# A nanobody against a dienelactone hydrolase domain protein

Our target is a dienelactone hydrolase domain-containing protein from an unclassified Roseivirga, possibly just one domain of it: MSESTNVEYLVSLPKGYQTDGNGSAMILFLHGGDGSNTKHHPKKYAAEAGIEMDFMVVAPKCASGCNWSSFNFDALLTEVTDQFNVDKERIYVTGYSYGGYGTWSAISRHPQWFAAAVPIAGGGNTDVVCNAKNVAVWAFHGDKDSVTSYTQSKRLIEKLQTCEAKAKLETFEGADHWIWPAIYKDQRLYDWLSKQTNTQSH

Our starting binder is a nanobody: QVQLAESGGGLVQPGGSLRLSCSASGGTSKVLIYGWYRQAPGKQRELVASINTWGSGYTNYADSVKGRFTISRDNVEKRVYLEMNNLKPEDTAVYYCNALRGLRDYWGQGTQVTVSS

Predicted starting complex, target first:
Amino acid sequence: MSESTNVEYLVSLPKGYQTDGNGSAMILFLHGGDGSNTKHHPKKYAAEAGIEMDFMVVAPKCASGCNWSSFNFDALLTEVTDQFNVDKERIYVTGYSYGGYGTWSAISRHPQWFAAAVPIAGGGNTDVVCNAKNVAVWAFHGDKDSVTSYTQSKRLIEKLQTCEAKAKLETFEGADHWIWPAIYKDQRLYDWLSKQTNTQSH
Amino acid sequence: QVQLAESGGGLVQPGGSLRLSCSASGGTSKVLIYGWYRQAPGKQRELVASINTWGSGYTNYADSVKGRFTISRDNVEKRVYLEMNNLKPEDTAVYYCNALRGLRDYWGQGTQVTVSS
């Protein structure tokens, strides 16, 4: 019996979505402290850059008072994968700022769901991050970030590397906090995601 | 605020070449992406090419211009270029320089490119 979620979320289907065919790759998108699951949506930025992404995007809303670190991702992902034709080997998570913290929390608490993660300008808990050693990680951070210290991403990636994870940190030299539009407008992000598959057993 | 000014547009015969230039000023050290967009009459503005200022300076191109157009940047002179070769009537449009700084896009006033025999 699957648990029902009481969380509001948006679903964006790719043009090639098939109800009865091959499952779609999926991005779980976690917004920042502004509380908006639409303002910085990756599909919006991809379209602005002329990129046609071939991903289902699920964007839960975590409004004021919500905490990504306690968010019930299991219930959400179970509901979504029951309702839509999702390729469970190609589920990814990304988020910016507070959603970057959410991204680190999601893969540390629920690594079995995710093939890859893209935490942007975020942070997390190095004590538990090796739980995500089998999740491919491409983290992004400005080294002059005045809101979330660059050392947050640096120490998490360094910890993952001690547990032999596939993890890398892309540094935006001289950049402050607000780097996520540039990342979601970059075709290389979506090319990299599409190559990641989840080899973890249920 | 970032200020952008385009130049180099004009009339050219099919198969010809043009080089567009965009001068940038006003806080350009924090620009993350420079781009060229175009808008033909009755159509929406579309990306032509972009160049990242971070990492290795990755470039991206619309499928319709790949192999014919090249974007480049001169950080010393604060200029962004679009080399357009083998031009086709379908390339006729107003071309706009774009800069993304933080969360905000900045736009030039545009330069007309007309490809006609």

We number residues sequentially along each chain, without an antibody numbering scheme. The site on the target combines helical residues (Glu48, Ala49, Ile179 to Ala182, Lys185, Gln187, Arg188), strand residues (Phe140, Glu170, Phe172) and loop residues (His40, Gly174 to Asp176, Trp178, Asp186). The nanobody meets it with all three CDRs and some framework.

Every structure and outcome here comes from computation, with nothing measured at the bench. Each variant makes one substitution in the template, meaning the best design so far, and is compared with it.

## CDR3 along the target's helices

We begin with D105Q. The binder's Asp105 forms a salt bridge with the target's Lys185, but also lies near the like charge of Glu48. The result is a predicted loss, so the aspartate stays. This variant cannot be placed reliably on the target, which leaves no new contacts to inspect. Glutamine removes both the repulsion and the attraction, and the attraction probably matters more.

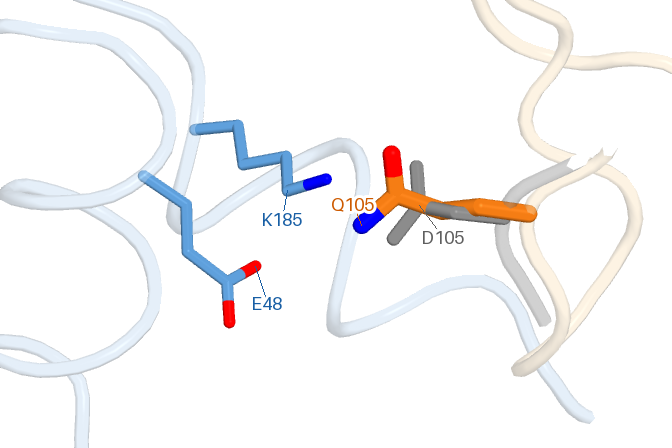
D105Q beside Glu48 and Lys185, with the old side chain in gray, the new one in orange and target residues in blue. Each close-up shows one of several predicted models, with close polar atoms joined by dashes; the text counts only contacts that most of the models share.

Two positions back is L103P. The binder's Leu103 rests against four target rings: His40, Trp178, Trp180 and Pro181. Here we get a large predicted loss and no trustworthy model of the complex. Proline has less reach and constrains the backbone, and either could keep the loop from settling into this patch.

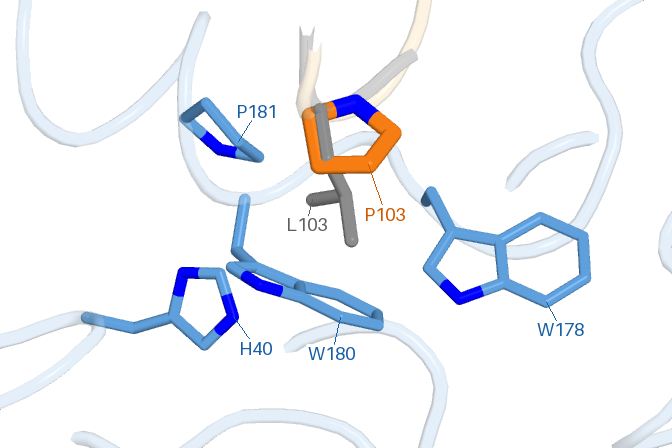
L103P with the target's His40, Trp178, Trp180 and Pro181.

L103I changes the same leucine, among the same four rings, into its isomer. This brings a predicted gain, and Ile103 enters the template. It still touches His40, Trp178 and Pro181, but no longer Trp180. Since a contact disappears, the contacts alone don't explain the gain; perhaps branching closer to the backbone suits the shape of the loop.

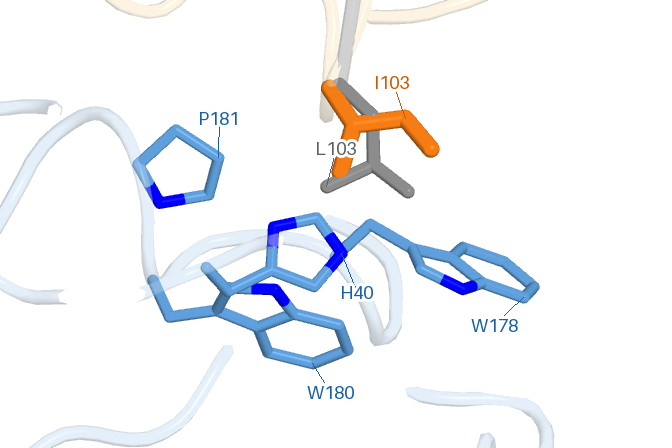
L103I with the target's His40, Trp178, Trp180 and Pro181.

## CDR2 at the strands

Now consider W54F. In this template, the binder's Trp54 lies against the target's Phe140, Glu170, Phe172 and Asp186. The predicted loss is large, and the binding arrangement becomes uncertain. Phenylalanine is aromatic too, but it is smaller and lacks the indole NH, so it may be a poor match for this partly polar surface. We keep the tryptophan.

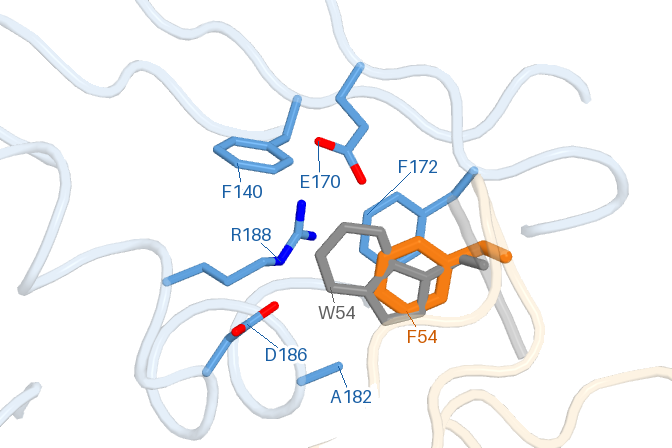
W54F near the target's Phe140, Glu170, Phe172 and Asp186.

## CDR3 around Trp178 and Pro181

G102R puts a long, positive side chain where the binder's Gly102 only grazes the target's Trp178 and Pro181. We see a predicted gain and carry Arg102 forward. The arginine forms a salt bridge with Asp176 and lies against Trp178. It probably helps by reaching an acidic group and an aromatic face that glycine leaves largely unused.

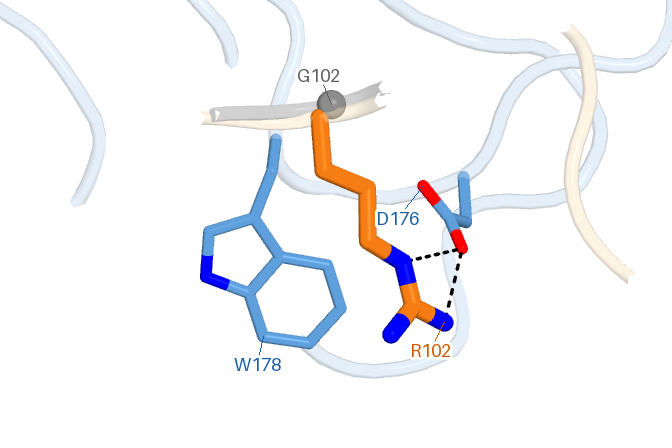
G102R beside the target's Asp176 and Trp178.

R102S then replaces that arginine, with its hold on Asp176 and Trp178, by a small polar residue. A large predicted loss follows, and the template is unchanged. Like glycine, serine merely brushes Trp178 and Pro181. It can form hydrogen bonds, but seems too short to make use of that here.

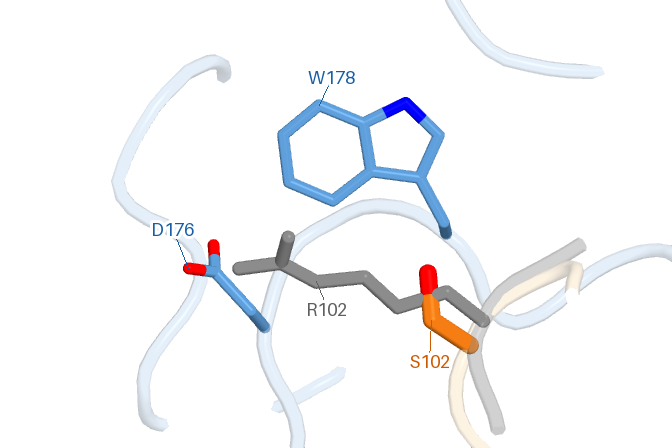
R102S beside the target's Asp176 and Trp178.

Nearby, L100A alters the binder's Leu100, which sits on the target's Pro181 and Ala182. The variant suffers a large predicted loss, with no dependable placement on the target. Those two small, nonpolar residues offer a surface for leucine to cover, and alanine's single methyl group presumably leaves a gap.

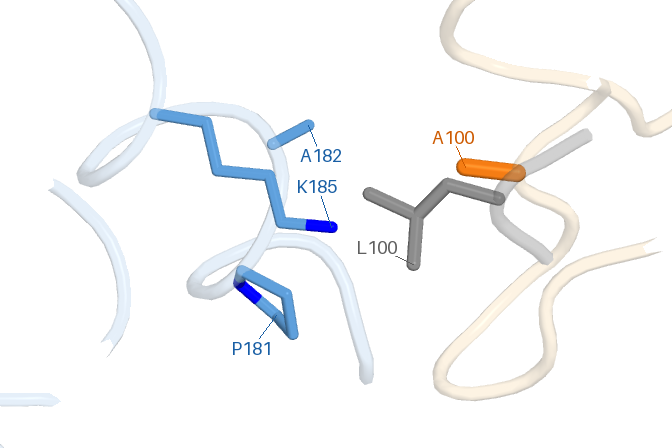
L100A near the target's Pro181, Ala182 and Lys185.

## CDR1 at the helix and adjoining loop

I33V removes one carbon from the binder's Ile33, which contacts the target's Ala182 and Lys185. The prediction is essentially unchanged, so we stay with isoleucine. Valine keeps Ala182 and lets go of Lys185, while the binder's Leu100 picks up a contact with that lysine. One neighbor may be compensating for the other.

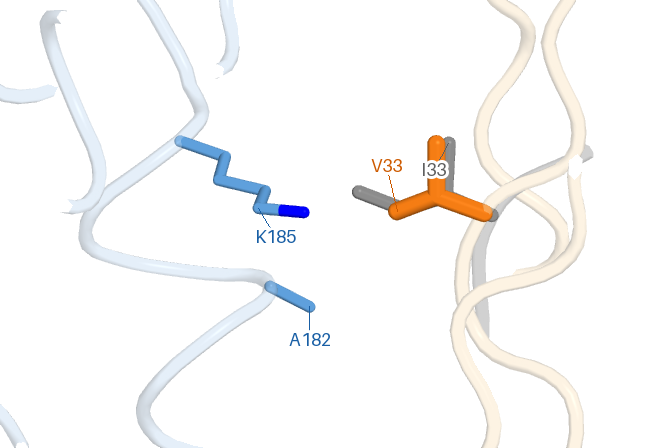
I33V with the target's Ala182 and Lys185.

With K30R we exchange one positive residue for another. The binder's Lys30 currently hydrogen-bonds to the backbone of the target's Glu173 and touches Gly174. Neither a gain nor a loss is predicted, and lysine remains. Arginine preserves the hydrogen bond without the Gly174 contact, which suggests that either long donor serves about equally well.

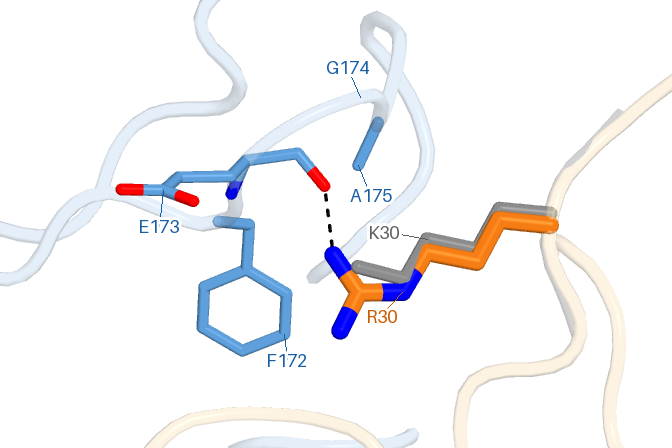
K30R along the target's Phe172, Glu173, Gly174 and Ala175.

## CDR2 between Arg188 and Phe172

The binder's Tyr58 leans on the target's Arg188, and Y58Q exchanges its ring for an amide. The variant comes out about level with the template, which keeps its tyrosine. Glutamine still contacts Arg188, so an aromatic ring appears to be optional here.

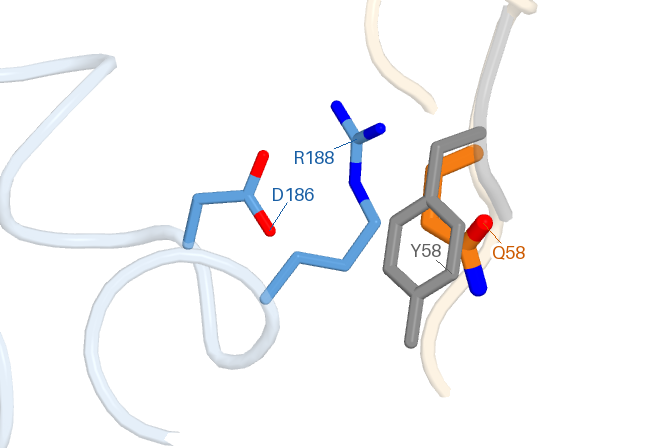
Y58Q near the target's Asp186 and Arg188.

Y58L sets an aliphatic side chain in place of the same tyrosine against Arg188. That gives a predicted loss. Leucine also touches the arginine, so the contacts don't distinguish the three residues. One possibility is that a polar end, which tyrosine and glutamine share, is more comfortable beside a charged group. Tyr58 stays.

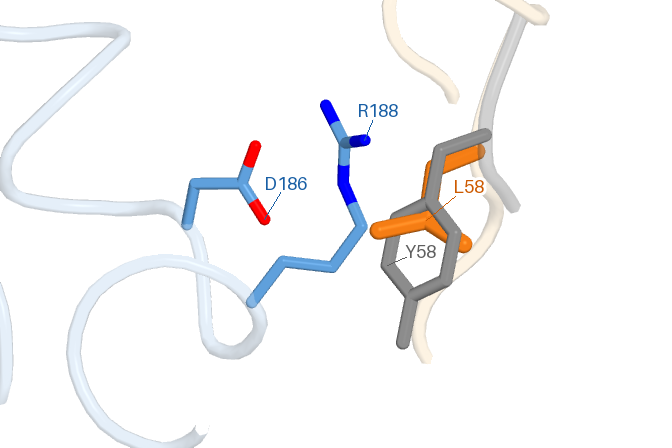
Y58L near the target's Asp186 and Arg188.

W54R returns to the binder's Trp54, now touching the target's Phe140, Glu170 and Phe172. We find no appreciable predicted change and retain tryptophan. Of those partners arginine keeps only Phe172, but it adds a hydrogen bond to the Glu173 backbone. Within the binder, Lys30 moves its hydrogen bond from the target's Glu173 to the Gly174 backbone, and Leu100 reaches the target's Lys185. Arginine and tryptophan both offer length and an NH donor, which may be why they fare better than phenylalanine did in an earlier template.

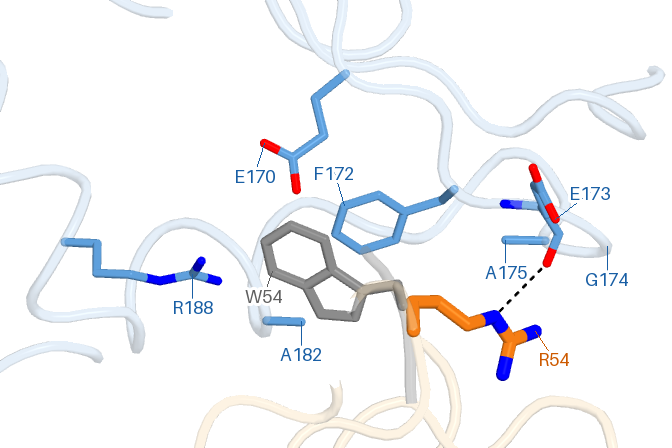
W54R near the target's Glu170, Phe172, Glu173 and Gly174.

## CDR3 from Ala182 to Asp176

L100M offers a longer, unbranched chain in place of the binder's Leu100, over the target's Pro181 and Ala182. The outcome is a large predicted loss, so leucine stays. Yet methionine keeps both contacts and adds Lys185. The binder's Lys30 also trades its Glu173 hydrogen bond for a salt bridge with Asp176, and its Tyr58 reaches Asp186. These contacts don't account for the loss. Taken with alanine, the result suggests that leucine's particular shape matters.

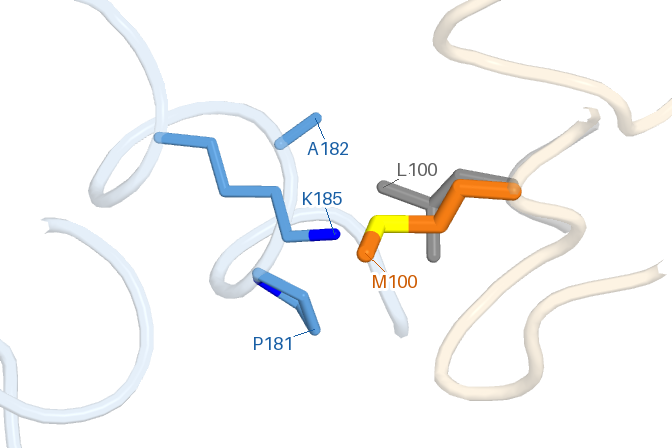
L100M near the target's Pro181, Ala182 and Lys185.

Next is R102Y, at the binder's arginine that pairs with the target's Asp176 and lies against Trp178. This yields a predicted gain, and Tyr102 joins Ile103 in the template. Tyrosine hydrogen-bonds to the backbone of Asp176 and presses against both that residue and Trp178, although the binder's Lys30 loses its bond to Glu173. Positive charge is therefore dispensable at 102. What seems to count is reaching both partners, and a rigid ring may do that at less cost than a flexible chain.

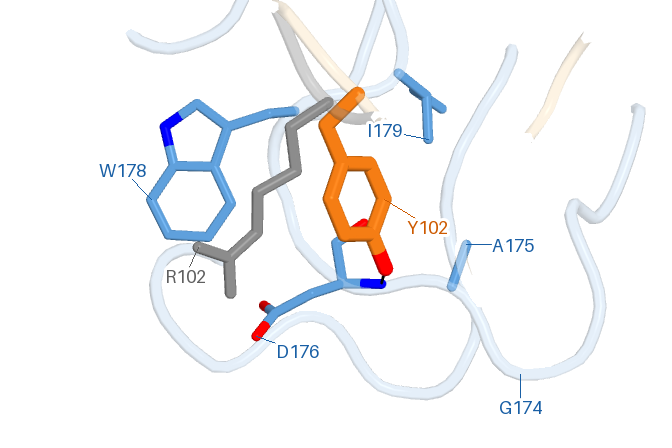
R102Y with the target's Gly174, Ala175, Asp176, Trp178 and Ile179.

I103P changes the adjacent binder residue, Ile103, which contacts the target's His40, Trp178 and Pro181. We get a large predicted loss and an unreliable model of the complex, so isoleucine remains. Proline has now fared poorly in two different templates, pointing to its own short reach or backbone constraint as the likely cause.

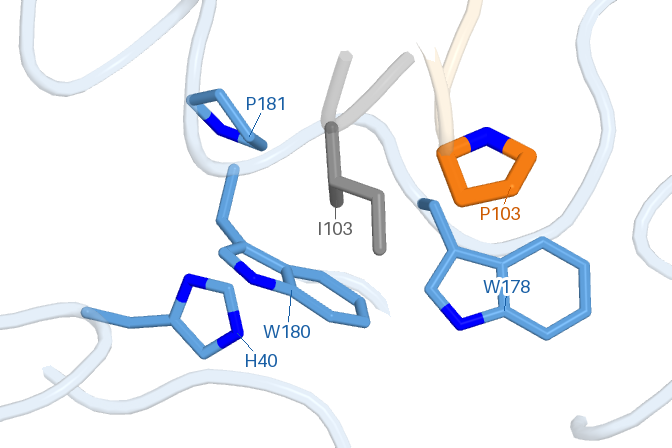
I103P with the target's His40, Trp178, Trp180 and Pro181.

## CDR1 and CDR3 on either side of Ala182

L32V shortens the binder's Leu32, which nestles among the target's Phe172, Ile179 and Ala182. The predicted loss is large, and the variant has no convincing position on the target. Valine probably cannot span these three nonpolar residues as leucine does. Leu32 stays, and we learn that removing one carbon can matter very differently at neighboring positions 32 and 33.

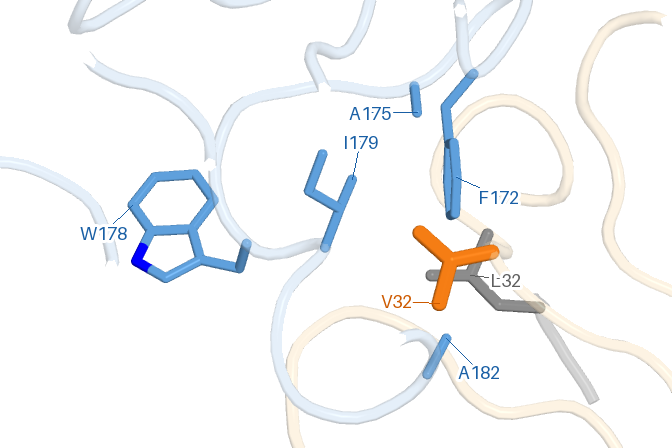
L32V near the target's Phe172, Ile179 and Ala182.

D105L puts a nonpolar side chain of similar shape in place of the binder's Asp105, still paired with the target's Lys185 and close to Glu48. It produces a large predicted loss, again without a reliable arrangement, and is not adopted. Leucine gives up the salt bridge, as glutamine did, and also leaves a hydrophobic group near two charges, which may add to the cost.

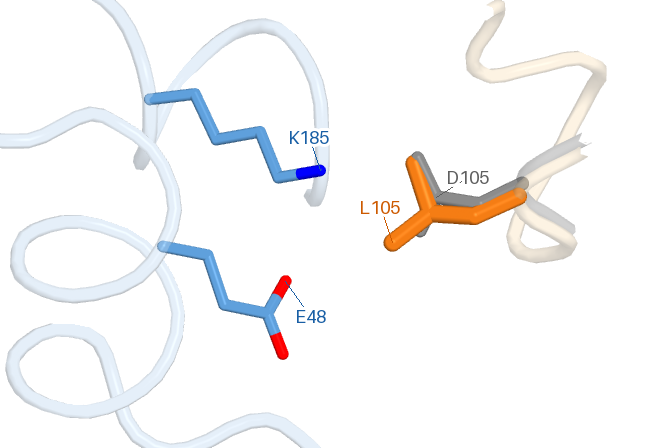
D105L beside the target's Glu48 and Lys185.

## What this target wants from a binder

The best design overall carries G102Y/L103I relative to the start: QVQLAESGGGLVQPGGSLRLSCSASGGTSKVLIYGWYRQAPGKQRELVASINTWGSGYTNYADSVKGRFTISRDNVEKRVYLEMNNLKPEDTAVYYCNALRYIRDYWGQGTQVTVSS

It shows a large predicted gain over the starting nanobody, and its interface is modelled with confidence.

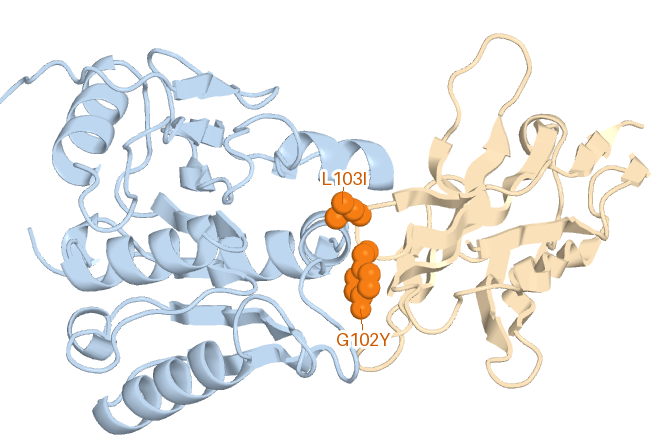
The whole final complex, with the target in pale blue, the binder in pale orange and side chains that differ from the start as orange spheres.

The predictions favor a closely fitted nonpolar core: binder Leu32 against the target's Phe172, Ile179 and Ala182, Leu100 over Pro181 and Ala182, and Ile103 against His40, Trp178 and Pro181. At binder position 102 they favor a large side chain that engages both Asp176 and Trp178, with tyrosine ahead of arginine. At 105 they favor aspartate facing Lys185, despite the nearby Glu48.

Elsewhere the binder has more freedom. Position 54 accepts tryptophan or arginine, 58 tyrosine or glutamine, 33 isoleucine or valine, and 30 lysine or arginine. Binder Tyr37 and Asn52 hydrogen-bond to the target's Glu48 backbone and Asp186, respectively, and binder Leu47 touches Ala49, but their importance is untested.

The predictions argue against shortening the binder's Leu32 or Leu100, small residues at 102, proline at 103 and removing the charge at 105. They also disfavor leucine at 58, phenylalanine at 54 and methionine at 100, so staying within a chemical family is no guarantee of fitting this surface.